User: What is the target, and where does the binder sit on it?

Target sequence: MRKRTKEVLFRMTDEEYIFFSEKVIESGLSKQKYLLAAALDKEITNGKELGALTELNKNMAKQLSAINQVITDLDGFLTFNEIYGELPDNEEIHSLIEQFKECRFEGVMLWELLRSYLVDQNQKLD

Starting binder sequence: MKERLKTIIKLLERLASKSKFTPEEEEQLEQMFEDAKNNPEPMSKAELLAEILRFIVKNFKPK

Structure prediction before any mutation:
Amino acid sequence: MRKRTKEVLFRMTDEEYIFFSEKVIESGLSKQKYLLAAALDKEITNGKELGALTELNKNMAKQLSAINQVITDLDGFLTFNEIYGELPDNEEIHSLIEQFKECRFEGVMLWELLRSYLVDQNQKLD
Amino acid sequence: MKERLKTIIKLLERLASKSKFTPEEEEQLEQMFEDAKNNPEPMSKAELLAEILRFIVKNFKPK
């Protein structure tokens, strides 16, 4: 009596089959044992989770760009007004701009970590 | 970043309190603060708060 009674059918390209065959030979296992071990042992990255992280990465780039544009516009505005006119007590405004520059720095650090993680995950999927 | 955003909110509220805004500007500013405070994503919140600073500076009218 056969122990394994369930089947899964899937197809490969010729190139995939060659690579697969090389891996099976290197393993010293039968094709069946190799496939079963890979399928049961492989950590499968959650596609929904990876997709959500990819969208977060895209959104962070846009948000950092928006924050940077506000900082740049206000730095220029404050410089011109100091030359030709007065804003009311702009020490508080300069302090806020510095706080946003620190936010930008912290955001760039997080963005770089997320981007590096996503590159690593895409390499594993290939 | 969380504590920094709380500090930014306090500073923005203090700066805004030093300006006279039209009723329309006050309504818009109040909505912008509400949207920023309710946003759970730190970078989204930071972006909204940056827009608040821009709004305050561009419409600033000293008391």

Advisor: The target is a plasmid mobilization protein from Erysipelotrichales, or possibly one domain of it. Its site is mostly helical, with a hydrophobic strip (V70, L74, F77, I93, L96, F100) bordered by polar Q63 and Q99 and acidic D73, E92 and E106. The 63-residue minibinder covers it mainly with its first and third helices, while its tail reaches the target loop at P88. Every structure described here, like every gain or loss in binding, is a computational estimate rather than a measurement.

User: The starting design is the template, meaning the best binder so far. True or false: R4L/R54M changes its predicted binding very little.

Advisor: False; predicted binding deteriorates sharply. In the template, binder R4 hydrogen-bonds to target Q99 and forms a salt bridge with E106, while binder R54 pairs with target D73. Leucine and methionine can make none of these polar links, and the variant has no reliable placement. The lost charges may be responsible, but this trial cannot separate the two substitutions.

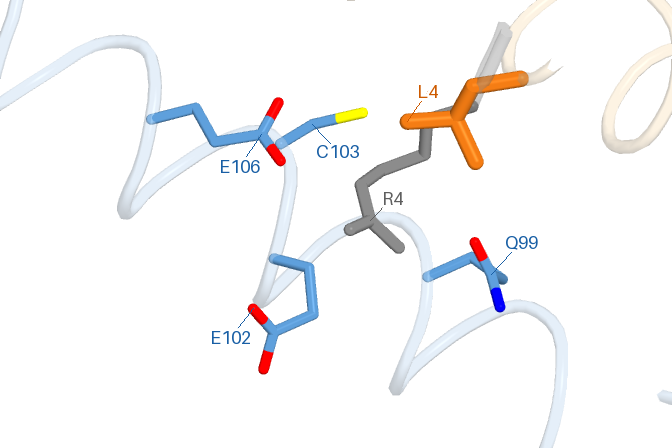
R4L laid onto the template's pose, with the old side chain gray, the new one orange, and target Q99, E102, C103 and E106 blue. In every panel, a dashed line is a polar contact in that particular model; a bond that most other predictions lack is treated as absent in the text.

User: Is predicted binding better after R4Y/F60W, or not?

Advisor: It's far worse. Tyrosine cannot replace the salt bridge from binder R4 to target E106, and tryptophan enlarges the ring that rests on target P88. With the variant's position uncertain, either change could be at fault.

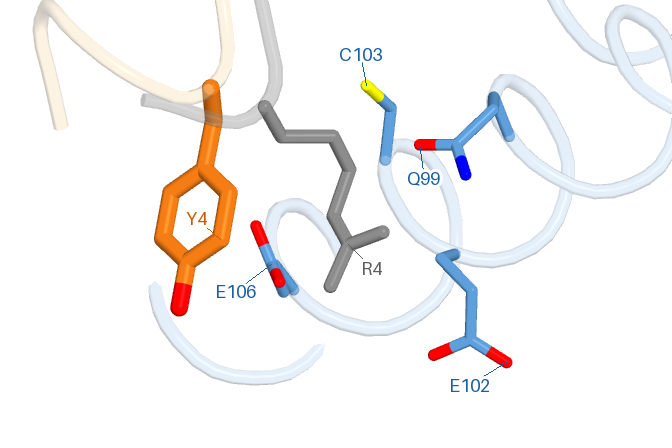
R4Y overlaid on the template's pose, beside target Q99, E102, C103 and E106.

User: Is the modelled affinity lower or higher after L15F?

Advisor: Much lower. Binder L15, on the first helix, lies against target I93. Phenylalanine is also hydrophobic, so its larger, flatter shape may be the problem, though there is no dependable complex to confirm that.

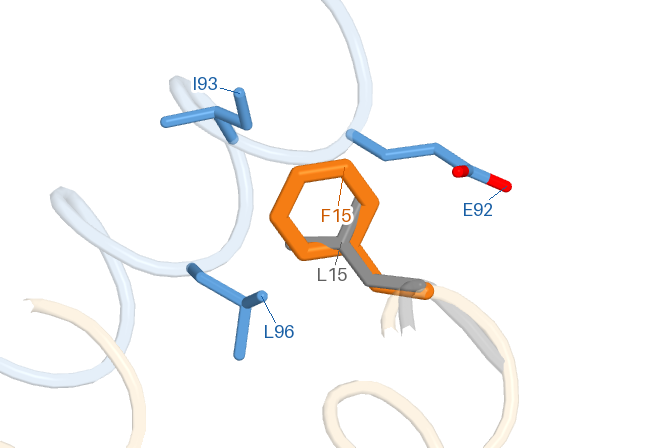
L15F superimposed on the template's pose, with target E92, I93 and L96.

User: Where does L11R/L53Q land relative to the template?

Advisor: Far below it in predicted binding. Both binder leucines touch target L96, and L53 also meets the target's L74 and F100. No clear docking emerges for the variant. Burying a charge and an amide in this oily patch probably costs too much, since both must give up contact with water.

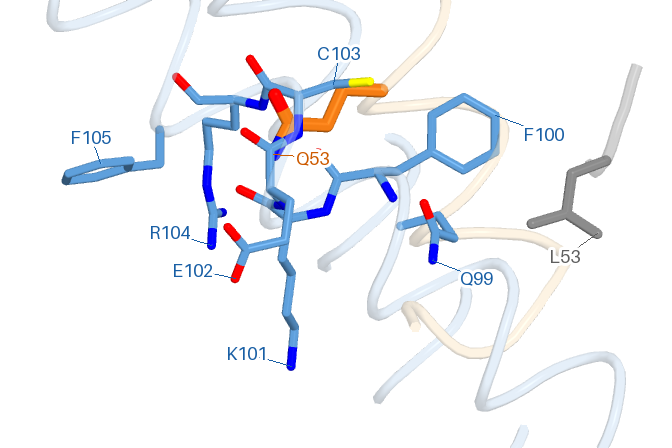
L53Q placed in the template's pose, with target residues Q99 through F105.

User: Is A50R/R54E expected to be a stronger binder than the template?

Advisor: No, much weaker. The small binder A50 fits against target V70 and F100, where arginine may lack room. Glutamate at binder position 54 would face target D73 with a like charge. Both explanations are inferred from the template, because the variant's binding mode is unresolved.

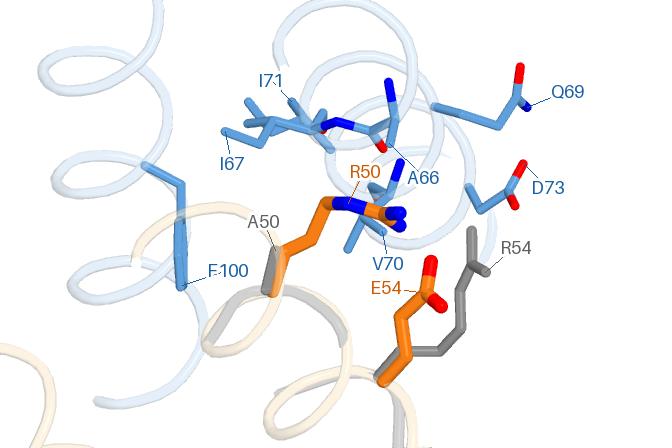
A50R/R54E laid onto the template's pose, among target A66, I67, Q69, V70, I71, D73 and F100.

User: True or false: compared with the template, E47D makes little difference to computed binding.

Advisor: False; it falls steeply. Binder E47, on the third helix, touches target A66, and the variant cannot be placed with confidence. Aspartate keeps the charge but is shorter and less favorable in helices. That may matter, as the one contact hardly explains so large a drop.

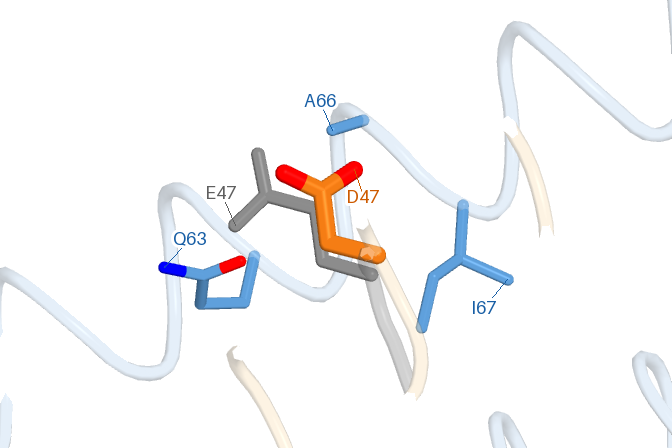
E47D with target Q63, A66 and I67.

User: Does L15R/A50V make predicted binding better, or not?

Advisor: No, it becomes much worse. Arginine brings a charge to the binder's hydrophobic contact with target I93. Valine adds a branched side chain where alanine sits close to target V70 and F100. Either could spoil the fit, and no trustworthy arrangement is available to distinguish them.

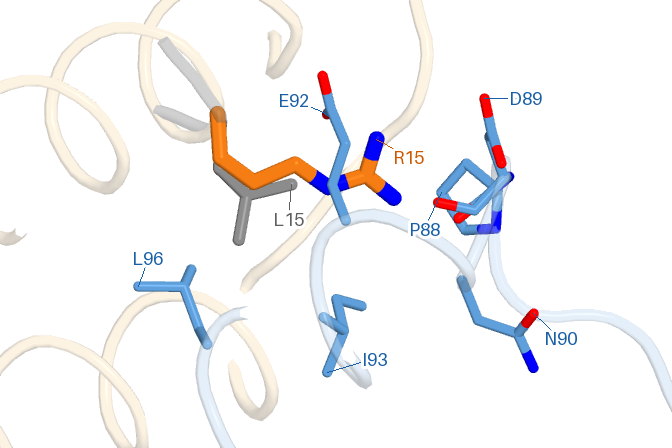
L15R overlaid on the template's pose, near target P88, D89, N90, E92, I93 and L96.

User: Is computed binding lower or higher after M1Y/P62S?

Advisor: Lower, by a wide margin. These substitutions alter both ends of the binder: M1 leans on target C103 and E106, and binder P62 on target P88. Tyrosine is bulkier than methionine, and serine gives up proline's rigidity and nonpolar ring. The variant's placement is doubtful, so the cause stays open.

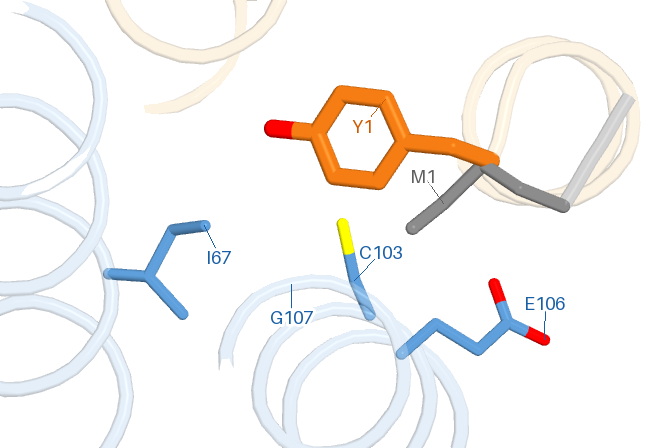
M1Y with target I67, C103, E106 and G107.

User: Where do the predictions put R54N/F60V against the template?

Advisor: Below it. Asparagine cannot keep binder R54's salt bridge to target D73, and valine offers target P88 less surface than phenylalanine does. Both are plausible costs, although the new contacts cannot be read reliably.

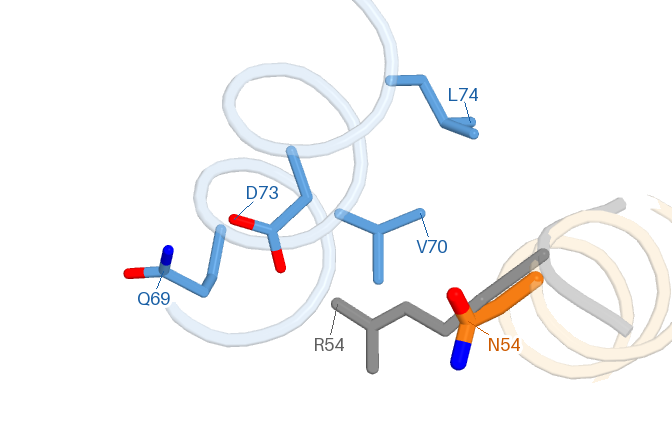
R54N with target Q69, V70, D73 and L74.

User: Is I8R/L53V a stronger binder in the predictions?

Advisor: No, far weaker. Binder I8 and L53 approach target F100 from different helices, with I8 also touching the target's Q99. The variant finds no convincing position. A charge beside that ring could be harmful, as could valine's branching next to the helical backbone.

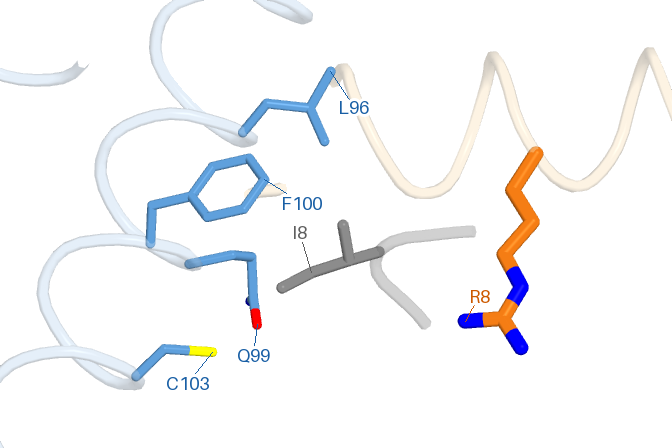
I8R superimposed on the template's pose, with target L96, Q99, F100 and C103.

User: True or false: L49K leaves modelled binding about where it is.

Advisor: False; it deteriorates greatly. Binder L49 also rests on target F100, and with lysine there the complex is no longer well defined. As a lone substitution, this is more direct evidence that the position prefers a hydrophobic side chain to a charged one.

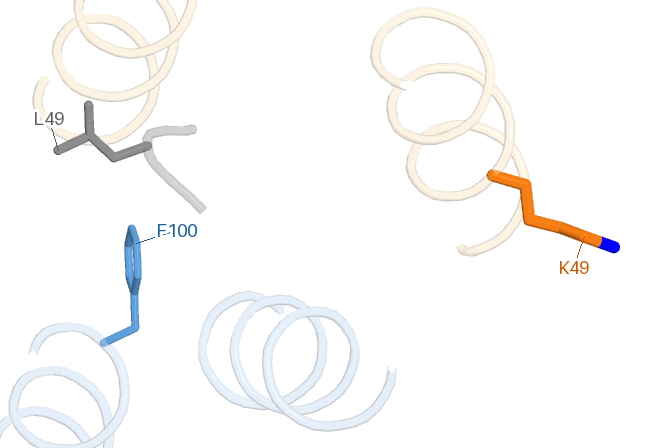
L49K placed in the template's pose, next to target F100.

User: Is expected binding better after S44N, or not?

Advisor: It's worse. Binder S44 hydrogen-bonds to target Q63, and asparagine does too. Elsewhere, binder R4 gains packing against target Q99 and binder F60 reaches target L87, while binder V57 loses target I93. These mixed shifts do not clearly explain the decline.

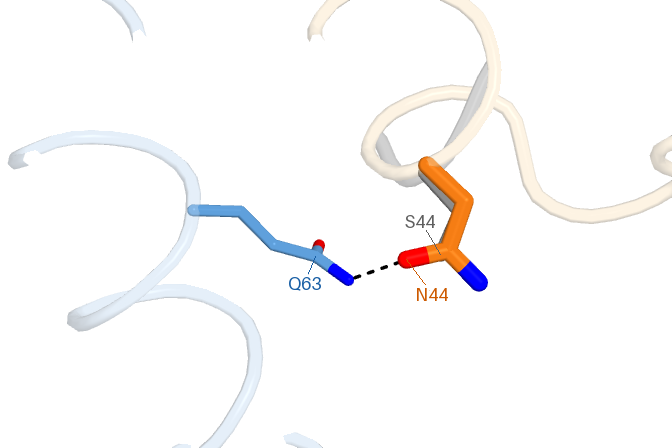
S44N with target Q63.

User: Is predicted affinity lower or higher after S44A/R54M?

Advisor: Higher, and this variant becomes the template. Binder A44 still hydrogen-bonds to target Q63, using its backbone. Binder M54 gives up arginine's salt bridge and lies against target D73 and L74. Binder M43 shifts from target L64 and G107 to I67 and C103, binder L15 adds target E92, and binder R4 loses some packing on target E106.

The salt bridge to target D73 thus appears dispensable, perhaps because methionine's flexible, nonpolar chain suits the edge of the hydrophobic strip. Neither substitution can take sole credit. Since R54M is also part of R4L/R54M, suspicion for that earlier loss now leans toward R4L.

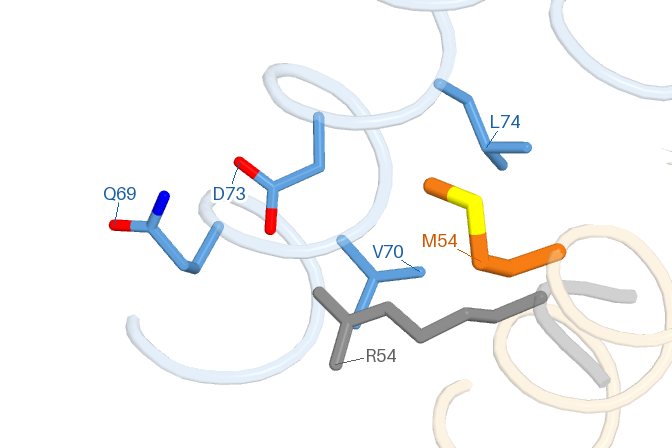
R54M with target Q69, V70, D73 and L74.

User: Where does F60W land relative to this new template?

Advisor: Above it in computed binding, so the substitution is carried forward. Binder W60 touches target P88 just as phenylalanine does. Its broader ring may cover the proline better, though no new partner accounts for the gain. This also points to R4Y as the likelier liability in R4Y/F60W, allowing for the different template.

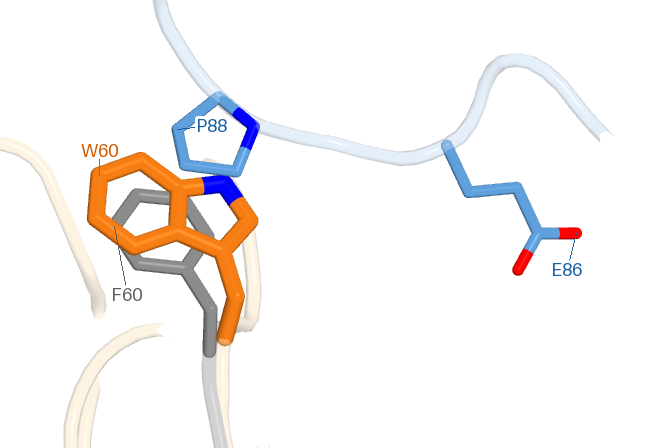
F60W with target E86 and P88.

User: On this template, is L15F predicted to give a stronger binder?

Advisor: No, a much weaker one again. Phenylalanine keeps leucine's contacts with target E92 and I93, and a backbone hydrogen bond from binder A44 to target Q63 reappears. Those contacts do not explain the loss, but seeing it in two backgrounds suggests that the ring suits this position poorly.

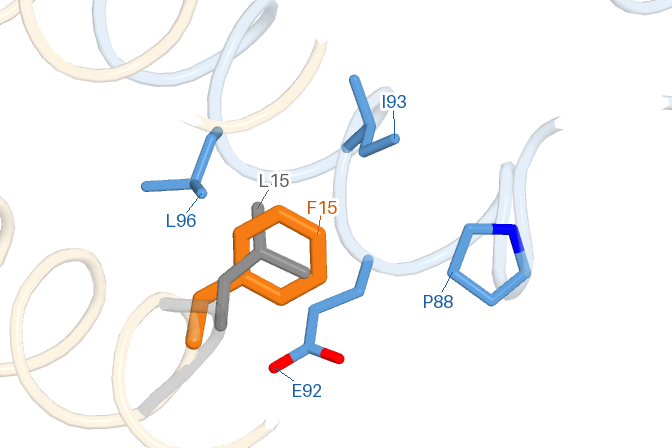
L15F with target P88, E92, I93 and L96.

User: True or false: compared with the template, L53G/W60F changes predicted binding very little.

Advisor: False; predicted binding improves, and both substitutions are kept. Binder L53's contacts with target L74, L96 and F100 disappear, leaving a glycine that only grazes target V70. The restored binder F60 meets target F77 and L87 instead of P88. On the first helix, binder T7, L11 and R14 gain contacts with target Q99, S95 and E92, respectively. Meanwhile binder M43 loses target I67, and both it and binder A46 lose target C103.

Removing the side chain may let the helices settle differently, which glutamine or valine at that position might not allow. That remains an inference, because glycine is never tried alone.

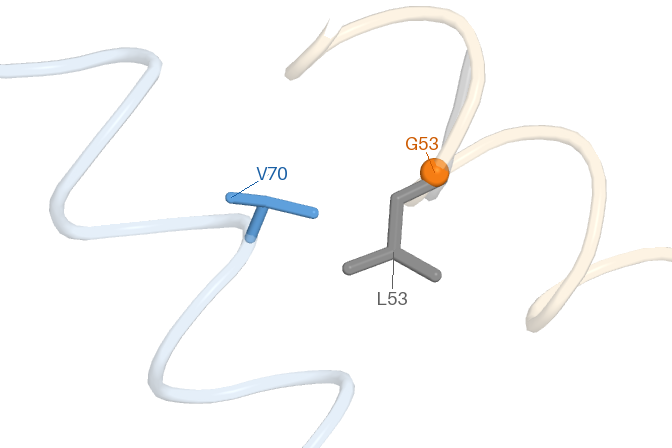
L53G beside target V70, with the previous binder laid onto the new pose.

User: Which design is best overall?

Advisor: The one carrying S44A/L53G/R54M, with position 60 back to phenylalanine. Its predicted binding is far better than the starting design's, and its interface is modelled with confidence.

Final binder sequence: MKERLKTIIKLLERLASKSKFTPEEEEQLEQMFEDAKNNPEPMAKAELLAEIGMFIVKNFKPK

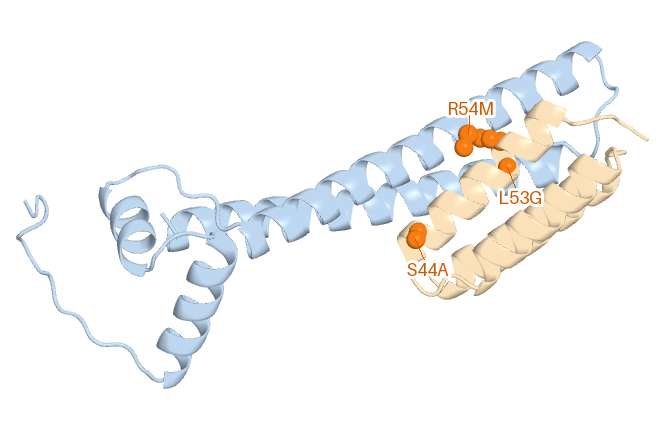
The whole final complex, with the target pale blue, the binder pale orange and the side chains that differ from the start as orange spheres.

User: What does this target want from a binder?

Advisor: The predictions favor a hydrophobic center: binder I8 and L49 on target F100, binder L11 and L12 on target L96, and binder L15, V57 and F60 around target F77. At the rim they favor complementary charges, with binder R4 paired to target E106, binder R14 and K18 to target E92, and binder E47 to target K62.

Along the binder's third helix, the favored combination is small residues at 44, 50 and 53 with methionine at 54, which ends up against target Q69 and V70. Binder position 60 does well with an aromatic ring, whether phenylalanine or tryptophan.

The clearest things to avoid in the binder are phenylalanine at 15, asparagine at 44, aspartate at 47 and lysine at 49, each of which lowers predicted binding alone. Paired substitutions also argue, less directly, against replacing R4, enlarging A50 or putting arginine into the hydrophobic face.